# Reshaping a nanobody against a nuclear transport factor 2 family protein

We begin with a nanobody of 118 residues that rests all three CDR loops, and a little framework, against its target, a nuclear transport factor 2 family protein from Actinomycetes.

The target: MIDIADIVDRYAEVWNEVDADRRQKAVGELWASDGHYANVTEEYRGHSRIHEAIHEAYEDFVEKGFAFTVHNHQVNHNSVRITWHMVPAGGGDVAAVGTEFIVLGPDGLIESDYQFMDVDPTR

The starting nanobody: EVQLQASGGGLVQPGGSLRLSCAASGIRFSAYIMSWYRQAPGKQREVVATIALNNITQYQDSVEGRFTISRDMAKNTVYLQMNSLKPEDTAVYFCNAASLVDPRENYWGQGTQVTVSS

This is the structural model for those sequences.
């Protein structure tokens, strides 16, 4: 019934989407209306705030020529652990690695999304 | 507190070279993506070159092959070597640091003017 692999693909796509209107629409299709996204320092609740977080990441990374890719994912009941890579959009070595821990509601919408970062790949 | 000090701008003839420097304090250079942006009068600010972890670099198409971004870890300084300068490179150049852990941590240096004209 719920296609987790499709959710993971669409999740990754929103972080790479350059068009602000398509990003906003995708956030509304992926997250529950009261869902959240949390990175290391901030929590964003609701669609508008979550779109702000994705827009910030777009400006800091995607606009500069990087892309986010799914390395793998693992499912445990209604939770999903995604390992993602940030790479040059034209190909090349991994520039950052992180993990998302996602909890889905019964309707397949994201209720919780916690990000974890590997911030010291060389030191 | 984070400070970025950009310098090295000036007036140069077409075909000439300049080297911009951006000295950073208050951050560990290795935890940030460092970029050079430029803004010409009446235009929006645009990214020119970026250096990320493991010296991974990205360039705007119009400057690739002419500009080189680099860094000196001991001096906590990022450089932009600009060769074969053209009048369209005339702009105020800004250095930028973006955090890998908190995208809202985004720091800007003061601009340095580059003018390419005869």
């Amino acid at each position: 019934m719920i296609d987790i692999a499709d959710i993971v693909d669409r999740y990754a796509e929103v972080w790479n989407e350059v068009d602000a209107d398509r990003r906003q629409k995708a956030v509304g299709e992926l997250w529950a209306s009261d869902g959240h996204y949390a990175n290391v320092t901030e929590e964003y609740r609701g669609h508008s705030r979550i779109h702000e977080a994705i827009h910030e990441a777009y400006e800091d990374f995607v606009e500069k020529g990087f892309a986010f890719t799914v390395h793998n994912h693992q499912v445990n009941h209604n939770s999903v652990r995604i390992t993602w890579h940030m790479v040059p959009a034209g190909g090349g070595d991994v520039a950052a690695v992180g993990t998302e821990f996602i909890v889905l509601g019964p309707d397949g919408l994201i209720e919780s999304d916690y990000q974890f970062m590997d911030v010291d790949p060389t030191r | 507190e984070v400070q970025l000090q950009a310098s090295g701008g000036g007036l140069v003839q077409p075909g000439g070279s300049l080297r911009l420097s951006c000295a950073a304090s208050g951050i560990r250079f290795s935890a940030y993506i460092m970029s050079w942006y430029r803004q010409a009068p009446g235009k929006q600010r645009e990214v020119v070159a970026t250096i990320a972890l493991n010296n991974i670099t990205q360039y705007q198409d119009s400057v690739e092959g002419r500009f080189t971004i680099s860094r000196d870890m001991a001096k906590n300084t990022v450089y932009l070597q600009m060769n074969s300068l053209k009048p369209e490179d005339t702009a105020v150049y800004f250095c930028n640091a973006a955090s890998l852990v908190d995208p809202r941590e985004n720091y800007w240096g003061q601009g340095t003017q580059v003018t390419v004209s005869s």

Every structure here is predicted, and every binding outcome is computed from those structures rather than measured. Numbering runs sequentially along each chain, without an antibody scheme.

Look first at the target's aromatic rings. F61 meets binder I33, L100 and P103, while F66 meets binder T50, A52 and Q58. Nearby, target K64 hydrogen-bonds to binder S35 and N96, and target D60 to binder N106. Binder I56 lies against target D93 and A95, and binder R104 forms a salt bridge with target E42.

Each step makes replacements in the working design, the best nanobody so far, and is compared with it.

## Step 1: I33L/I56V/P103R

Binder I33 touches target F61, I56 touches target D93 and A95, and P103 touches target E56 and F61. In silico, affinity improves, and this variant becomes the working design.

L33 now reaches target F66 as well, and V56 adds target P88. R103 lies along target A57 and F61 and hydrogen-bonds to the backbone of A53. Binder N54 also gains a bond to the backbone of target V94. Broader packing and new hydrogen bonds plausibly contribute, though we cannot credit any one replacement.

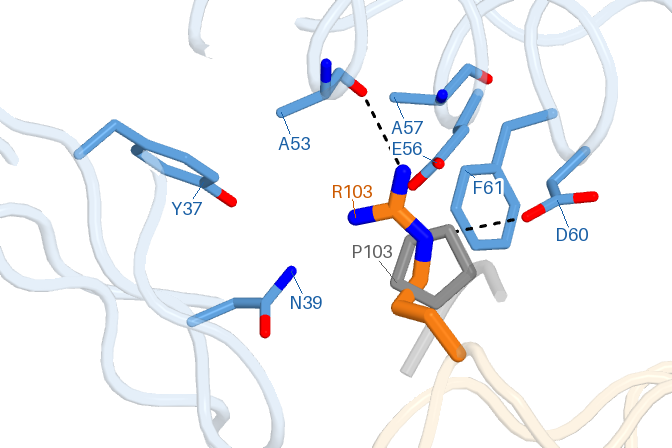
P103R, with the old side chain gray, the new one orange, and target residues including A53, A57 and F61 blue. Each close-up shows one of several predicted models, with close polar atoms joined by dashes; only those that persist from model to model count as bonds in the text.

## Step 2: S35W/N54M

Binder S35 grazes target K64, and N54 makes that backbone bond to target V94. For this binder, the pair is predicted to hinder binding, so we leave it behind.

The pose shifts, with W35 against target K64 and F66, and M54 against target P121. A methionine side chain cannot supply asparagine's hydrogen bond, and tryptophan's bulk may displace the nanobody.

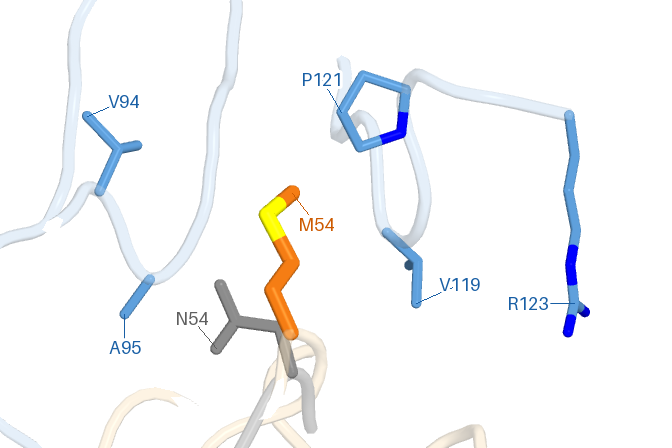
N54M beside target V94, A95 and P121.

## Step 3: F29E/L33I/R104Y

Binder F29 has no steady partner, L33 spans target F61 and F66, and R104 brushes target T41 and E42. With these replacements, the modelled complex weakens, and the working design stands.

The variant cannot be placed reliably, so contacts offer no explanation. Removing a positive charge and adding a negative one may suit this acidic surface poorly.

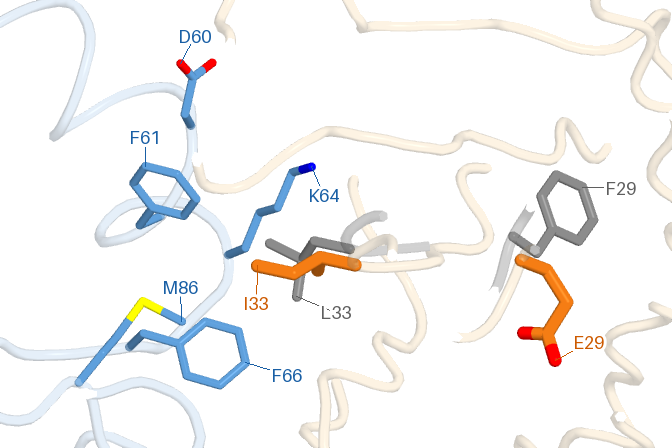
L33I and F29E, shown with target F61, K64 and F66.

## Step 4: F29Y/V56Y

Binder F29 makes no lasting contact, whereas V56 nestles against target P88, D93 and A95. Our calculations indicate that the pair strongly disfavors complex formation, and we keep neither replacement.

No dependable pose emerges. Tyrosine may be too large for valine's place, although the change at 29 could matter too.

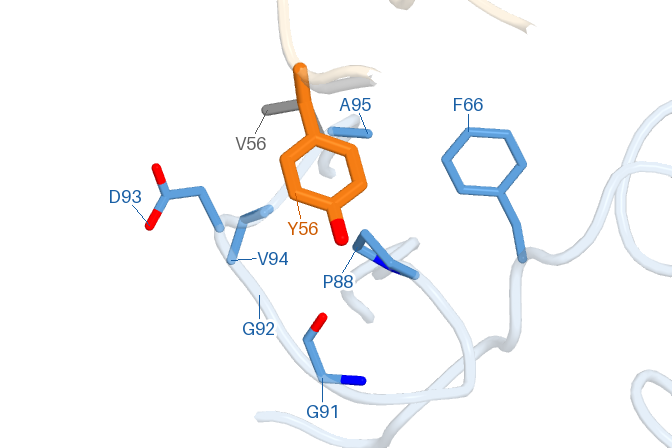
V56Y laid onto the earlier design's pose, near target P88, D93 and A95.

## Step 5: Q58N/L100V/N106V

Binder Q58 rests on target G65 and F66, L100 rests on target F61, and N106 hydrogen-bonds to target D60. Computed affinity falls far below that of the working design, which we retain.

Without a trustworthy structure, we can only reason from chemistry: shorter side chains at 58 and 100 may miss the rings, and valine at 106 has no polar group to offer the aspartate.

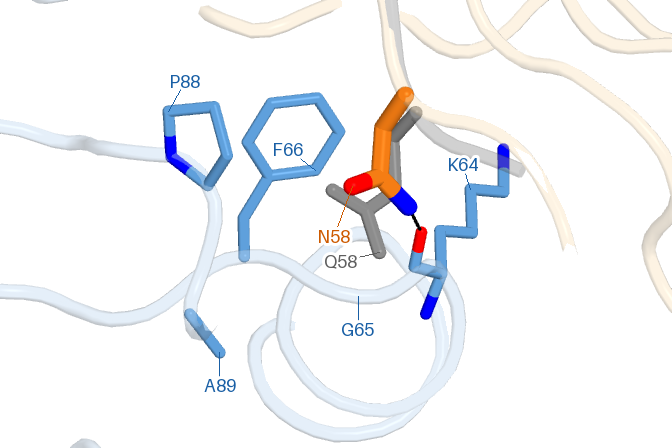
Q58N beside target G65, F66 and P88.

## Step 6: V56K/N96T

Binder V56 contacts target P88, D93 and A95, while N96 hydrogen-bonds to target K64. These replacements are predicted to hinder binding severely, and we discard them.

You might expect lysine to pair with target D93, but there is no reliable pose to support that. Losing a compact nonpolar contact, the bond to target K64, or both could be responsible.

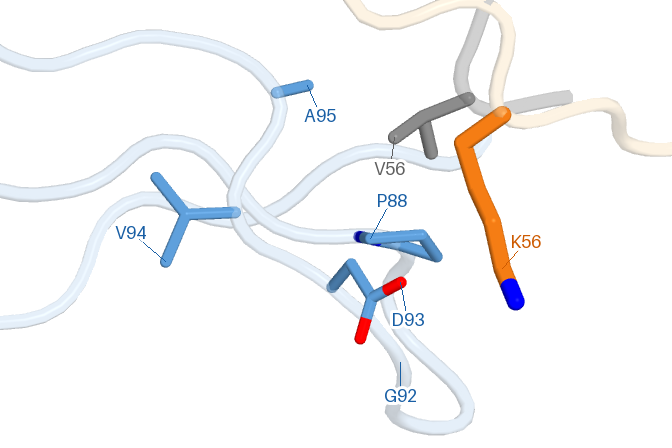
V56K beside target P88, D93 and A95.

## Step 7: Y32F/L100I

Binder Y32 has no consistent contact, and L100 leans on target F61. After these replacements, the modelled complex holds about as well as before, so the working design is unchanged.

F32 still has no partner. I100 keeps target F61 and adds A96 and M117, while binder A52 loses target A95. Position 100 apparently tolerates a similarly sized hydrophobic residue, but notice that extra contacts need not bring a gain.

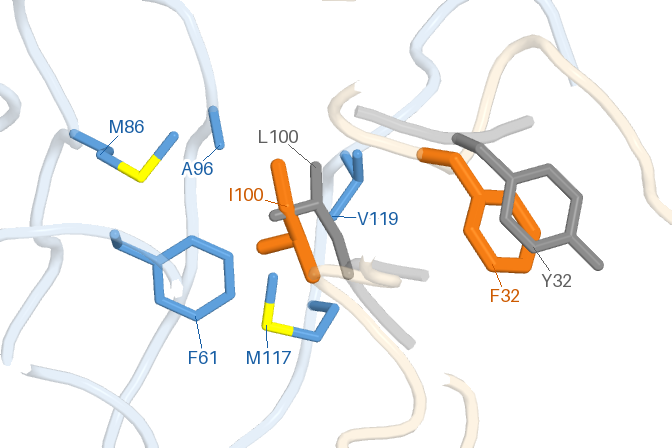
L100I and Y32F, shown with target F61, A96 and M117.

## Step 8: V56H/A98Q/V101E

Binder V56 sits against target P88, D93 and A95, A98 skims target K64, and V101 touches target V40 and V119. Our calculations indicate that this set heavily disfavors the complex, so it is dropped.

The binding geometry is uncertain. Each replacement turns a small nonpolar residue into a larger polar one, and a glutamate beside the target's valines seems an especially poor match.

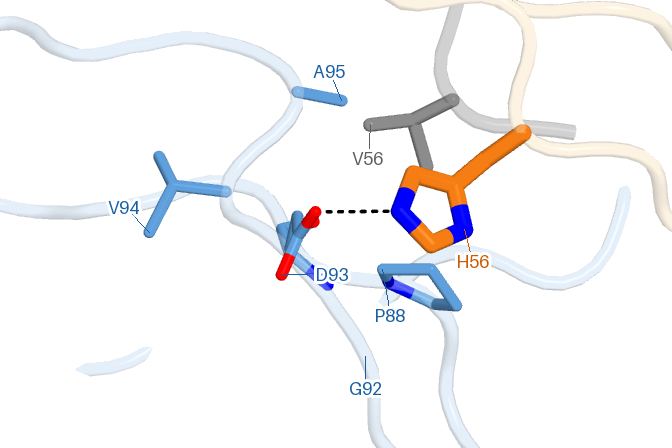
V56H near target P88, D93 and A95.

## Step 9: L53P/A98V

Both original residues make only glancing contact, binder L53 with target V119 and D120, and A98 with target K64. In silico, affinity improves, giving us a new working design.

P53 settles against target P121, and V98 lightly meets target D60, F61 and K64. Binder R103 gains a hydrogen bond to the backbone of target E56, while binder A52 loses target A95. Proline may steady CDR2 and valine may fill a little space, but their effects are not separated.

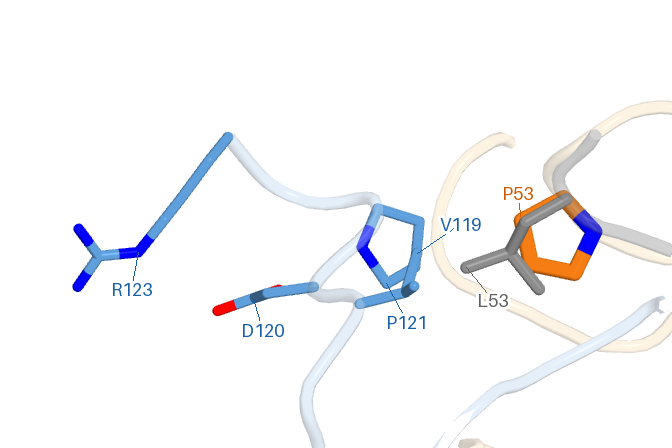
L53P beside target V119, D120 and P121.

## Step 10: Y32F/S99N/D102Q

Binder Y32 lacks a steady partner, S99 grazes target F61, and D102 touches and hydrogen-bonds to target T41. Owing to these replacements, the predicted complex strengthens, and all three are carried forward.

Their own contacts hardly explain it: F32 and N99 hold nothing steadily, and Q102 only brushes target V40 and T41. Elsewhere, target K64 gains packing from binder L33 and a hydrogen bond from binder Y37, and binder V98 closes on target F61. Binder R103 gives up target A57 and the E56 backbone. Perhaps the loops resettle, or shedding a negative charge helps near an acidic target.

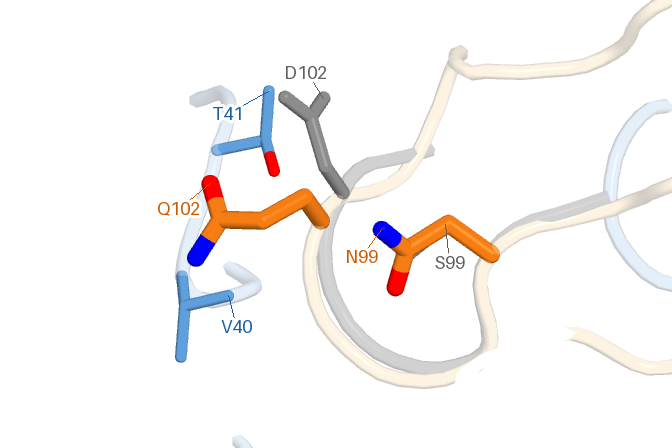
D102Q and S99N, shown with target V40 and T41.

## Step 11: V56L/V101A/R103G

Binder V56 touches target P88, D93 and A95, and V101 touches target V119. Binder R103 now lies against target N39 and F61, with a salt bridge to D60 and a backbone hydrogen bond to T41. Our calculations indicate that this set strongly disfavors binding, and the working design stays.

L56 keeps valine's partners, but A101 only skims target V40 and M117, and G103 retains just the backbone bond. The recent gains at target K64 vanish too. Stripping side chains from CDR3 looks the likelier cause.

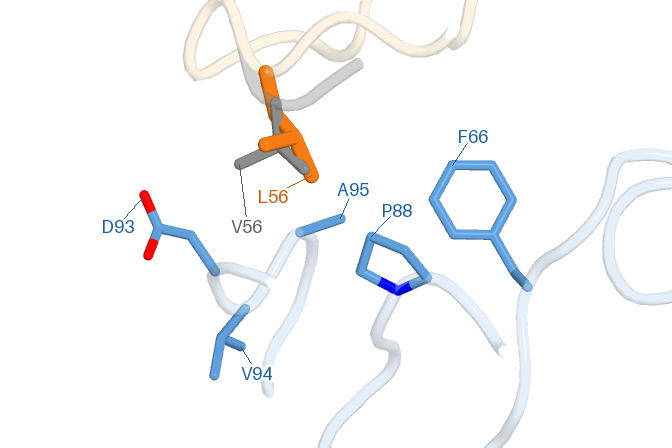
V56L among target P88, D93 and A95.

## Step 12: S35Q/R103N/R104L

Binder S35 brushes target K64, and R103 engages target N39, T41, D60 and F61. Binder R104 forms salt bridges with target E42, E52 and E56 and hydrogen-bonds to Y44. Computed affinity declines sharply, so we pass over this variant.

We get no credible pose, but removing both arginines from an acidic patch is a plausible reason.

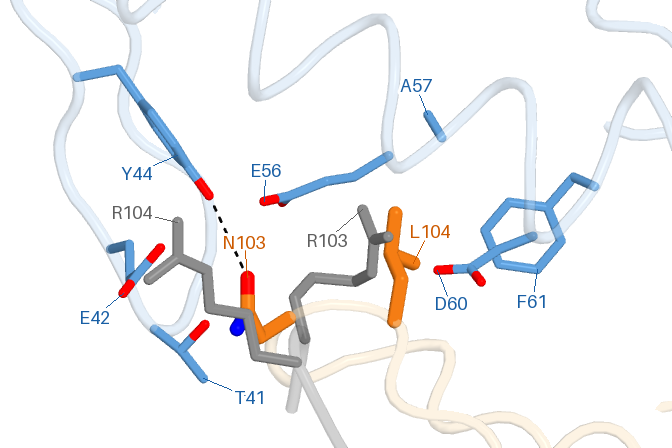
R103N and R104L, shown with target E42, Y44, E56 and D60.

## Step 13: R103N/R104W

Again, binder R103 starts out paired with target D60, and R104 with the target's glutamates. For this binder, the replacements are expected to hinder binding greatly, and neither is kept.

N103 touches target T41, while W104 finds target W15, A57, F61 and Q115. The arginines' salt bridges are gone, and the hold on target K64 loosens. New aromatic packing apparently cannot make up for those losses.

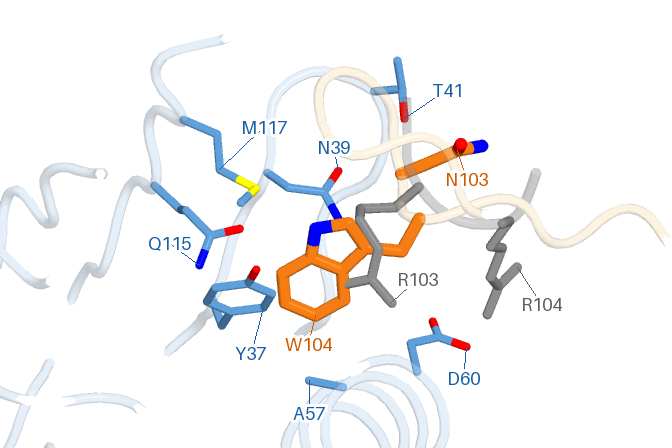
R104W and R103N, shown with target T41, A57, D60 and Q115.

## Step 14: T50Y/N54G/V56Y

Binder T50 rests on target F66, N54 holds target V94's backbone and touches A95, and V56 meets target P88, D93 and A95. With these replacements, the modelled complex weakens greatly, and we keep the working design.

The placement is unresolved. The tyrosines may crowd the CDR2 face, while glycine removes a hydrogen-bonding side chain.

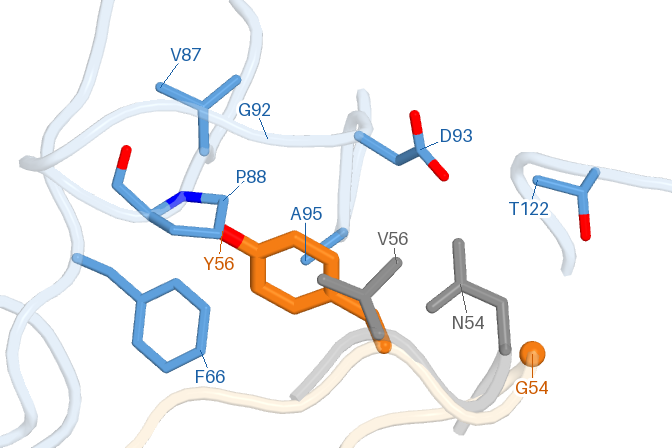
V56Y and N54G laid onto the earlier design's pose, near target F66, P88, D93 and A95.

## Step 15: L33D/N54S/L100M

Binder L33 contacts target F61, K64 and F66, N54 contacts target V94 and A95, and L100 contacts target F61. Our calculations indicate that this combination strongly disfavors complex formation, so it is set aside.

There is no firm structure to inspect. Burying aspartate against aromatic rings is probably costly, even with a lysine nearby, though the other replacements may share the blame.

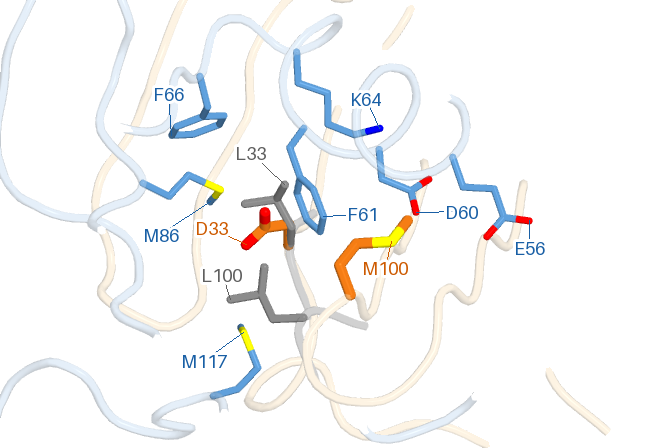
L100M and L33D laid onto the earlier design's pose, near target F61, K64 and F66.

## Step 16: L100W/N106H

Binder L100 leans on target F61, and N106 hydrogen-bonds to target D60. In silico, affinity drops far below that of the working design, which stands.

W100 spreads across target F61, M86, A96 and P121, but H106 has no steady partner. Binder V98 loses target F61, and target K64 loses binder L33 and its bond to binder Y37. Tryptophan may be prying its neighbours away, or the missing bond to target D60 may be the greater cost.

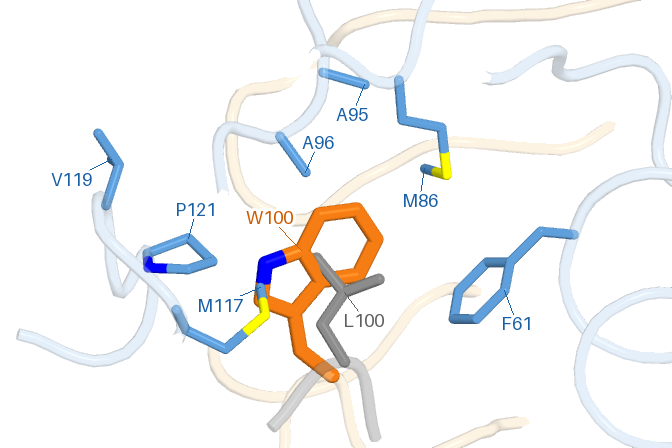
L100W among target F61, M86, A96 and P121.

## What this target wants from a binder

The best design overall comes from step 10 and carries Y32F/I33L/L53P/I56V/A98V/S99N/D102Q/P103R. It is predicted to bind far better than the start, and its interface is modelled with confidence.

Its sequence: EVQLQASGGGLVQPGGSLRLSCAASGIRFSAFLMSWYRQAPGKQREVVATIAPNNVTQYQDSVEGRFTISRDMAKNTVYLQMNSLKPEDTAVYFCNAVNLVQRRENYWGQGTQVTVSS

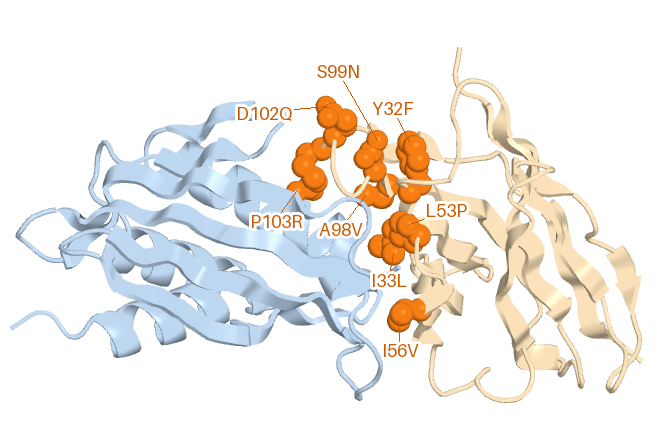
The whole final complex, with the target pale blue, the binder pale orange, and side chains that differ from the start as orange spheres.

So what do we take away? Replacements always came in groups, so each preference is an inference.

At the centre, the predictions favor moderately sized aliphatic residues around target F61: binder L33, V98 and L100, with isoleucine tolerated at 100. Binder L33, T50 and Q58 cover target F66. Farther out, they favor compact valines, at binder 56 against target P88, D93 and A95, and at binder 101 against target V119.

Around that packing, they favor hydrogen bonds from binder Y37 and N96 to target K64, from binder N106 to target D60, and from binder N54 to target V94's backbone. They also favor arginines at binder 103 and 104, facing target D60, E42, E52 and E56, despite the like charge of nearby target R49.

The combinations to avoid, by these predictions, put bulky or charged residues at binder 56, bring acids into hydrophobic contacts, remove the arginines, or trade polar anchors for large nonpolar side chains.